# Antibody Fv mutations against a DUF4258 domain-containing protein

The Fv covers a mixed surface on a DUF4258 domain-containing protein from Gammaproteobacteria: helical arginines and a histidine, largely hydrophobic strands, and loops bearing both charges.

Target sequence: MRPDCSSVIFSGHAVTRMFERSITKEEVMKAVALGEVIRFYPDDRPHPSYLMLWKGQGRVLHVVLARDEGTGACYIITVYQPSLEIWDSDYRNRRK

Starting Fv: VH: QVQLVQSGAEVKKPGSSVKVSCKASGYDFIYDLHHWVRQAPGQGLEWIGVIDPYRDKTAYNQKFKGRATITADKSTSTAYMELSSLRSEDTAVYYCARTLGPRDEGVDNELVWGQGTLVTVSS VL: QIQLTQSPSSLSASVGDRVTITCSASSSVTFMYWYQQKPGKAPKAWIYKTSKLASGVPSRFSGSGSGTDYTLTISSLQPEDFATYYCQQNDGYTLTFGGGTKVEIK

Co-folded model of the target and the binder:
Amino acid sequence: MRPDCSSVIFSGHAVTRMFERSITKEEVMKAVALGEVIRFYPDDRPHPSYLMLWKGQGRVLHVVLARDEGTGACYIITVYQPSLEIWDSDYRNRRK
Amino acid sequence: QVQLVQSGAEVKKPGSSVKVSCKASGYDFIYDLHHWVRQAPGQGLEWIGVIDPYRDKTAYNQKFKGRATITADKSTSTAYMELSSLRSEDTAVYYCARTLGPRDEGVDNELVWGQGTLVTVSS
Amino acid sequence: QIQLTQSPSSLSASVGDRVTITCSASSSVTFMYWYQQKPGKAPKAWIYKTSKLASGVPSRFSGSGSGTDYTLTISSLQPEDFATYYCQQNDGYTLTFGGGTKVEIK
């Protein structure tokens, strides 16, 4: 289930994290457009949220976004490079 | 810098309620989790519960469910914990603490503590 | 709710001794965190993500473990290491703490 974003809005929180983690807006936009949904959180408030996986340009990103179902706007909540200390080698499942 | 400043010490009678505040600065309050933890004299750390202000979601240690209420005021970046039906065993230092929001796994999840609030319940 | 059991609850050791504290979880956890607390003060982050030292923590401290069993080790105990050490995990929305280990210097 893809979020079908009509627009992408970066929260101030997300911009701060991107600066701290050296992640560019261009990379996040690619992850939203081309990434794989690996988790869906339908009960999150104020909007349902998605965990997106994107691999490219020698990097792996996880992007957390919330989609306003009424407007189609997607809010970038946070973004990080997943660690193999937490995630399996495919970055889709947490290590057991 | 990340900082949590709590309200001052309180002396309460058994059966009453207390509400402790925790004002956050240096980070975006809405997107992080805010926990309450207490420590009775000579004892260990005991988790009371948590609020996620972004998702407007709380969770409680079962021991305190029904007596503890955790709230947040997003406009003042302040978390609150209210404990009702106080007993002498509720005498403790109450701490607020911050962790990164759920689903944020890219940054060190270091627990940042408030200075603590002594609540004394004496009959 | 995951329970954390620390062992020992207290210990006395001499300066220079190797000290090992254990923390066992009732079910598997992703990472273990350790805090140092001195009397009258809030706990301080000491070891995060099982093995990484917090800023300013001396290299004589180390952490290890996986699954349900975790350790904090002090390779050569110093007088300033007198404190209580707590393990902690935070999978999901909860914080769970061990009962603490009080380290006393002889």

All structures and binding effects here come from computed models of the complex, not from measurement. Numbering runs sequentially along each chain rather than by an antibody scheme. Each mutant is built on and compared with the template, the best design so far.

## Heavy-chain R103E

R103E comes out behind in the prediction. Heavy-chain Arg103, in CDR-H3, rests against target Tyr41 and forms a salt bridge with Asp44. The mutant cannot be placed reliably, plausibly because glutamate turns that attraction into repulsion.

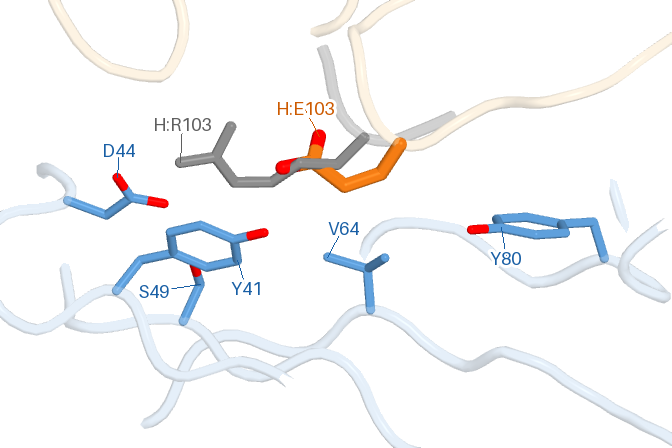
Heavy-chain R103E, with the old side chain gray, the new one orange, and target residues including Tyr41 and Asp44 blue. In every panel, a dashed line is a polar contact in that particular model; some don't hold up in repeat predictions, and the text doesn't count them.

## Heavy-chain Y31K

Y31K is predicted to diminish binding sharply. The CDR-H1 tyrosine lies against target His13 and Ile77, a surface that probably suits a ring better than a flexible cation. The mutant has no dependable pose.

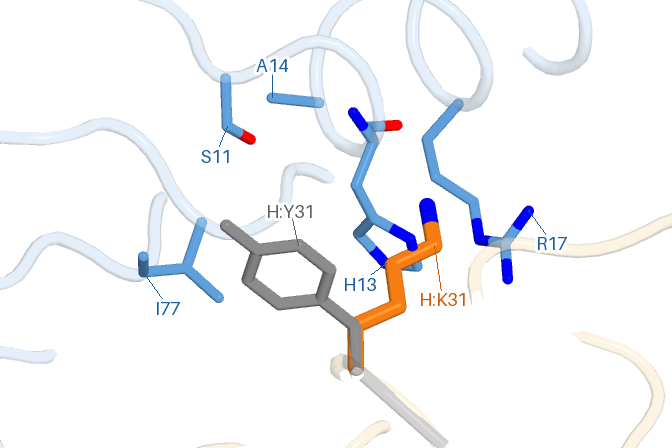
Heavy-chain Y31K laid onto the template's pose, near target His13 and Ile77.

## Heavy-chain R103W/E105F

Predicted affinity holds about level with R103W/E105F. Heavy-chain Trp103 exchanges target Tyr41 and Asp44 for Val64 and Ile77. Heavy-chain Glu105 contacts target Tyr80, Ile86 and Trp87 and pairs with Arg94, whereas phenylalanine offers only a backbone hydrogen bond to Arg94. New contacts may compensate: heavy-chain Val107 meets target Tyr80, and light-chain Lys49 pairs with target Glu85. The template stays.

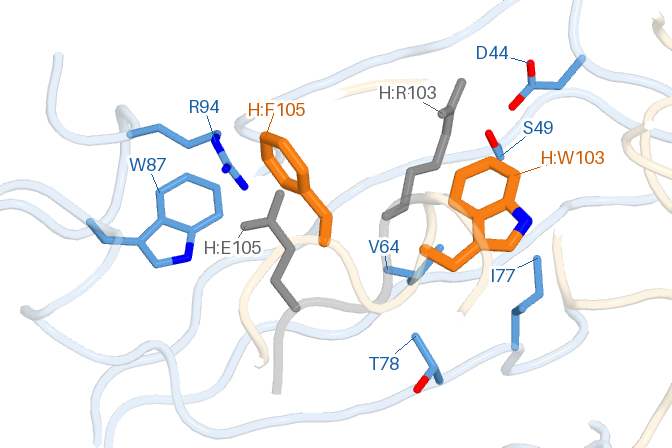
Heavy-chain R103W/E105F with target Asp44, Val64, Ile77 and Arg94.

## Heavy-chain Y54M / light-chain F31G

Y54M/F31G ties with the template in silico and is not kept. In CDR-H2, methionine only grazes target Pro46 and Ile77, where tyrosine packs. In CDR-L1, glycine gives up phenylalanine's contacts with target Glu85 and Ile86. Heavy-chain Glu105 also loses its hydrogen bond to target Trp87. The contacts do not explain why these losses cost so little.

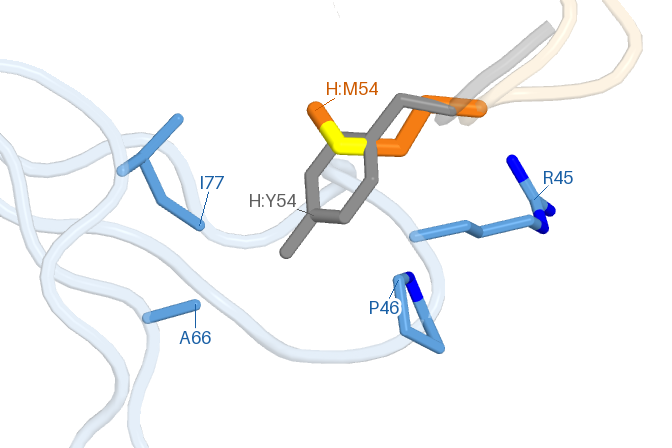
Heavy-chain Y54M with target Arg45, Pro46 and Ile77.

## Light-chain K49Y/K52Y

K49Y/K52Y leaves predicted affinity about the same and is set aside. In CDR-L2, Tyr49 gains contact with target Ile86, while Tyr52 replaces a salt bridge to target Glu85 with packing. Heavy-chain Asp108 now pairs with target Arg21, but heavy-chain Glu105 loses its Ile86 contact and Trp87 hydrogen bond. Gains and losses appear to cancel.

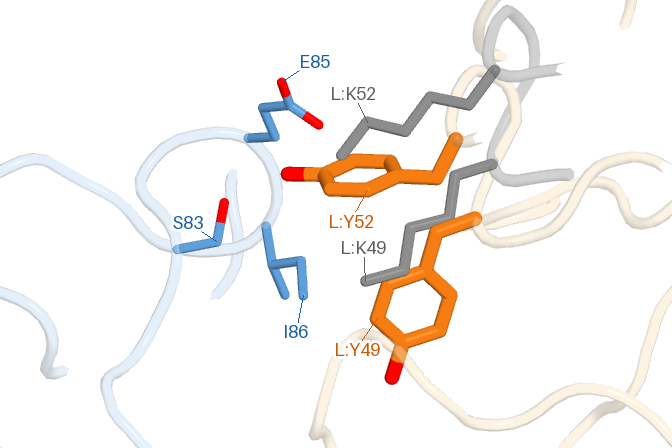
Light-chain K49Y/K52Y with target Ser83, Glu85 and Ile86.

## Heavy-chain Y31Q / light-chain K52Y

Y31Q/K52Y comes out far behind in the prediction, with no reliable binding mode. Because K52Y is tolerated alongside K49Y, removing the ring from target His13 and Ile77 is the likelier cause, though this mutant does not isolate it.

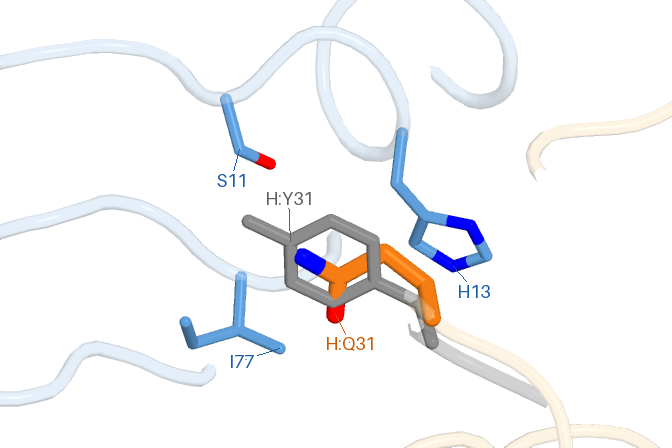
Heavy-chain Y31Q with target Ser11, His13 and Ile77.

## Heavy-chain G101D

G101D is predicted to boost binding and joins the template. The CDR-H3 glycine has no steady contact, and aspartate only brushes target Ile77. Elsewhere, light-chain Lys49 gains a salt bridge to target Glu85. The benefit may be indirect, perhaps through a less flexible loop.

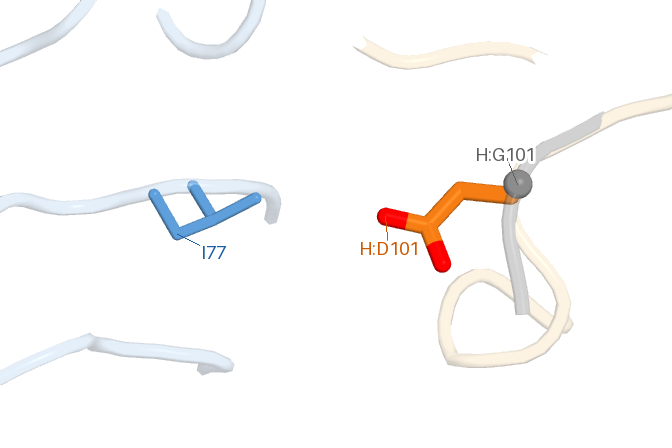
Heavy-chain G101D with target Ile77.

## Heavy-chain D104I

With D104I, predicted affinity decreases. Heavy-chain Asp104 bridges target Arg17 and Arg21 and hydrogen-bonds to Thr78, while isoleucine retains only packing against Thr78. The pose shifts, and heavy-chain Glu105 leaves target Tyr80 and Ile86 for those arginines, suggesting that they favor a nearby carboxylate.

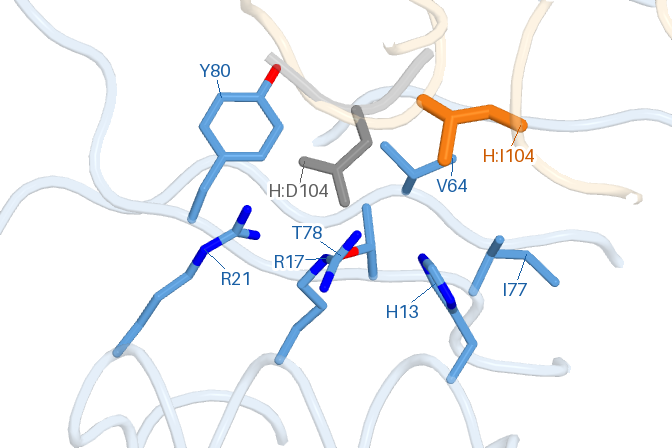
Heavy-chain D104I with target Arg17, Arg21 and Thr78.

## Heavy-chain Y31K on the G101D template

Y31K again underperforms badly in silico and yields no trustworthy pose. Heavy-chain Asp101 apparently cannot offset losing the tyrosine against target His13 and Ile77.

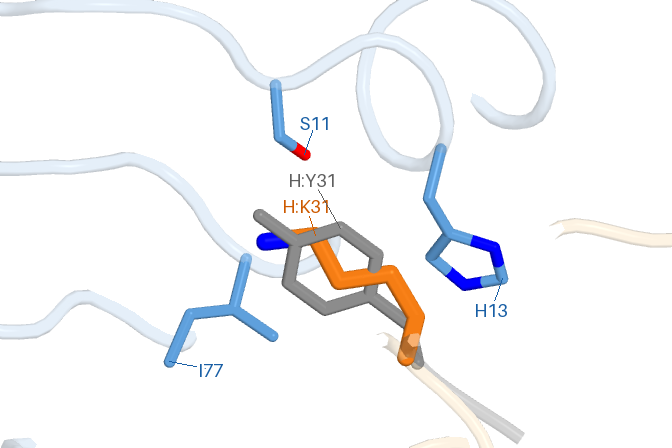
Heavy-chain Y31K with target Ser11, His13 and Ile77.

## Heavy-chain L100E/E105I

Predicted affinity decreases steeply with L100E/E105I. Heavy-chain Glu100 pairs with target Arg17 and Arg21, where leucine hardly reaches Arg17. Heavy-chain Ile105, however, only packs against target Trp87 and Arg94, losing glutamate's polar bonds to them and its contacts with Tyr80 and Ile86. These losses seem to outweigh the gains, which include new light-chain Thr30 contacts.

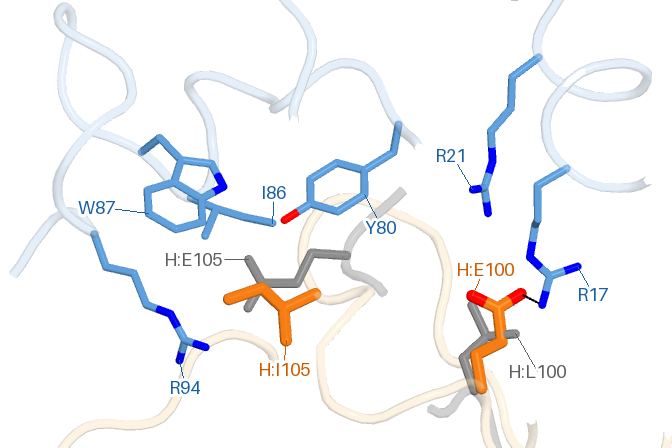
Heavy-chain L100E/E105I with target Arg17, Arg21, Trp87 and Arg94.

## Heavy-chain Y54K

Y54K underperforms in silico. Lysine keeps the contact with target Ile77 but loses Pro46. Since methionine is tolerated in Y54M/F31G despite looser packing, the trouble may be positive charge near target Arg45.

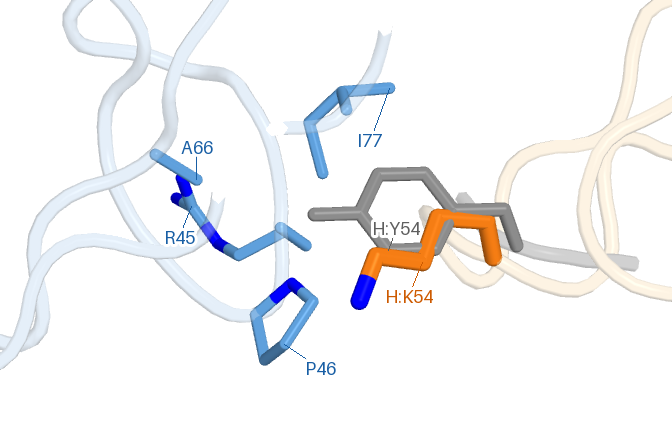
Heavy-chain Y54K with target Arg45, Pro46 and Ile77.

## Heavy-chain L100E

L100E alone comes out ahead in the prediction and is carried forward. A marginal contact with target Arg17 becomes a salt bridge, although light-chain Lys49 loses its bridge to target Glu85. This points to E105I, alone or in combination, as the liability in L100E/E105I.

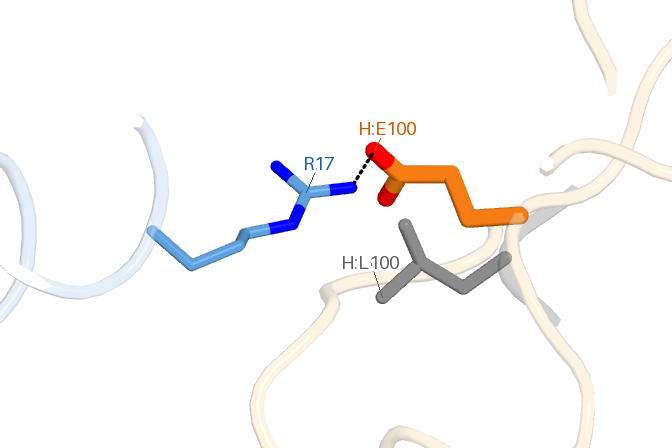
Heavy-chain L100E with target Arg17.

## Heavy-chain E100W/D104Y

E100W/D104Y is predicted to diminish binding greatly, and its placement is uncertain. Bulky aromatics replace the carboxylates serving target Arg17 and Arg21. Lost charge pairing and crowding are both plausible, and the mutations' effects cannot be separated.

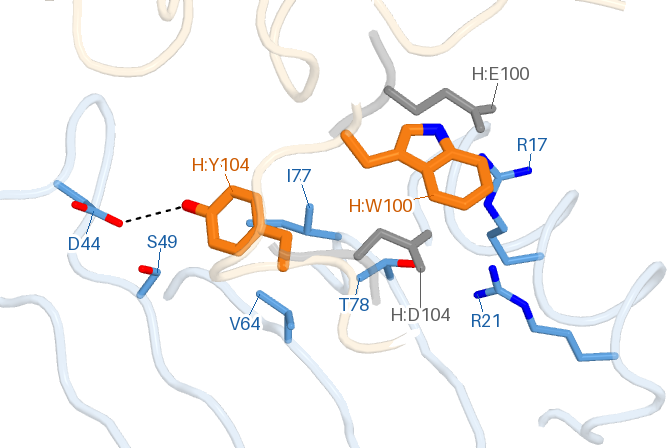
Heavy-chain E100W/D104Y with target Arg17, Arg21 and Thr78.

## Heavy-chain R103W

R103W alone falls far behind in the prediction. Tryptophan skims target Val64 and Tyr80, giving up arginine's Asp44 salt bridge and its packing against Tyr41 and, in this template, Val64. Light-chain Phe31 also loses target Glu85. The level result for R103W/E105F may therefore depend on E105F or on the earlier template.

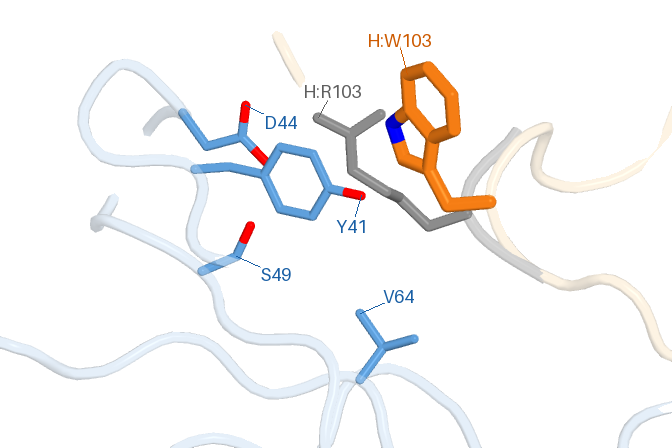
Heavy-chain R103W with target Tyr41, Asp44 and Val64.

## Heavy-chain E100D

E100D makes little difference to predicted affinity, so glutamate stays. Either acid pairs with target Arg17, suggesting that charge matters more than length here.

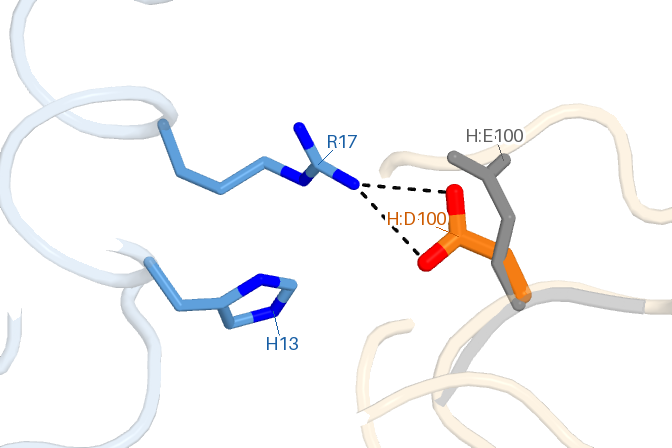
Heavy-chain E100D with target His13 and Arg17.

## Heavy-chain D32Y/V107T

D32Y/V107T outperforms the template in silico and replaces it. Heavy-chain Asp32 pairs with target Arg17 in the starting Fv but has no steady contact by this stage. Tyrosine packs against target His13 and hydrogen-bonds to Arg17, while light-chain Thr30 gains a hydrogen bond to target Arg94. Heavy-chain Thr107, like valine, only skirts target Arg17 and Arg21. The contacts point toward D32Y, but neither mutation is tested alone.

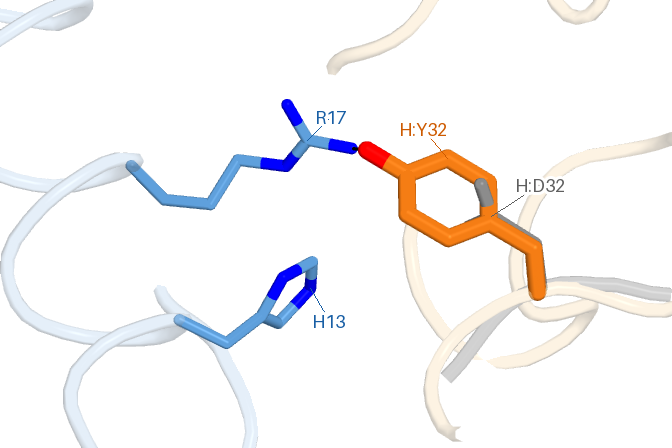
Heavy-chain D32Y with target His13 and Arg17.

## Heavy-chain R103E on the D32Y/V107T template

Here R103E greatly decreases predicted affinity. Glutamate loses the packing against target Tyr41 and Val64 and sits close to the like-charged Asp44, supporting repulsion as the explanation. Light-chain Thr30 also loses its bond to target Arg94.

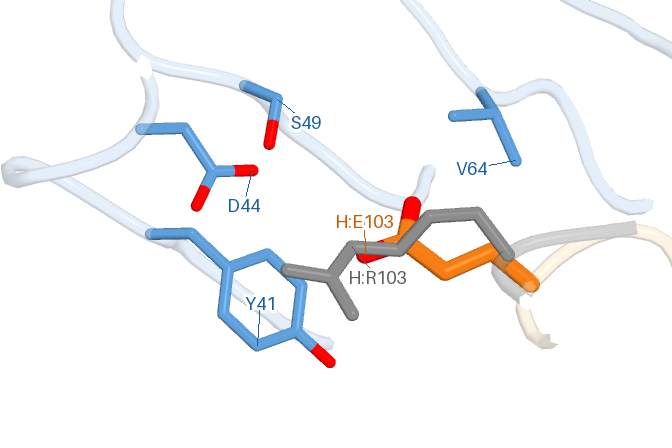
Heavy-chain R103E with target Tyr41, Asp44 and Val64.

## Heavy-chain Y54H/D101S

Y54H/D101S comes out behind in the prediction. Heavy-chain His54 keeps target Ile77 but loses Pro46, and heavy-chain Ser101 lacks aspartate's light touch on Ile77. Despite some gains elsewhere, heavy-chain Glu105 loses its bridge to target Arg94, and heavy-chain Gly106 its backbone bond to target Arg21. CDR-H3 may be rearranging, though either mutation could be responsible.

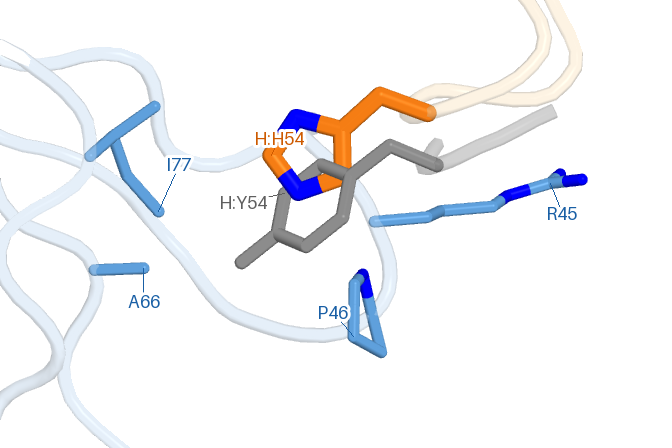
Heavy-chain Y54H with target Arg45, Pro46 and Ile77.

## Heavy-chain D32Y/L100E/G101D/V107T

The best design of the series carries heavy-chain D32Y/L100E/G101D/V107T with an unchanged light chain. It comes out far ahead of the starting Fv in the prediction, with a confidently modelled interface.

Final Fv: VH: QVQLVQSGAEVKKPGSSVKVSCKASGYDFIYYLHHWVRQAPGQGLEWIGVIDPYRDKTAYNQKFKGRATITADKSTSTAYMELSSLRSEDTAVYYCARTEDPRDEGTDNELVWGQGTLVTVSS VL: QIQLTQSPSSLSASVGDRVTITCSASSSVTFMYWYQQKPGKAPKAWIYKTSKLASGVPSRFSGSGSGTDYTLTISSLQPEDFATYYCQQNDGYTLTFGGGTKVEIK

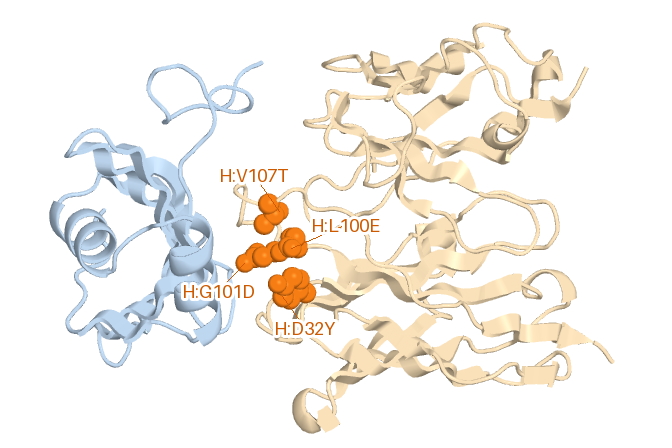
The whole final complex, with the target pale blue, the Fv pale orange and side chains that differ from the start as orange spheres.

## What the predictions favor

The predictions favor a CDR-H3 that complements the target's charges. Target Arg17 and Arg21 are best served by heavy-chain Asp104, with either acid at position 100 also pairing with Arg17. Heavy-chain Arg103 meets target Asp44 while lying against Tyr41 and Val64, and heavy-chain Glu105 engages target Trp87 and Arg94. Aspartate is preferred over glycine at heavy-chain 101 despite little direct contact.

Around that loop, the models favor heavy-chain tyrosines: Tyr31 against target His13, Tyr54 over target Pro46 and Ile77, and Tyr32, tested only with Thr107, beside target His13 and Arg17. Light-chain positions 31, 49 and 52 appear more forgiving.

In the heavy chain, the predictions argue against lysine at 31 or 54, probably glutamine at 31, an acid at 103, and hydrophobic replacement of Asp104. Hydrophobic residues at 103 or 105 are also risky, with only the combined R103W/E105F holding level.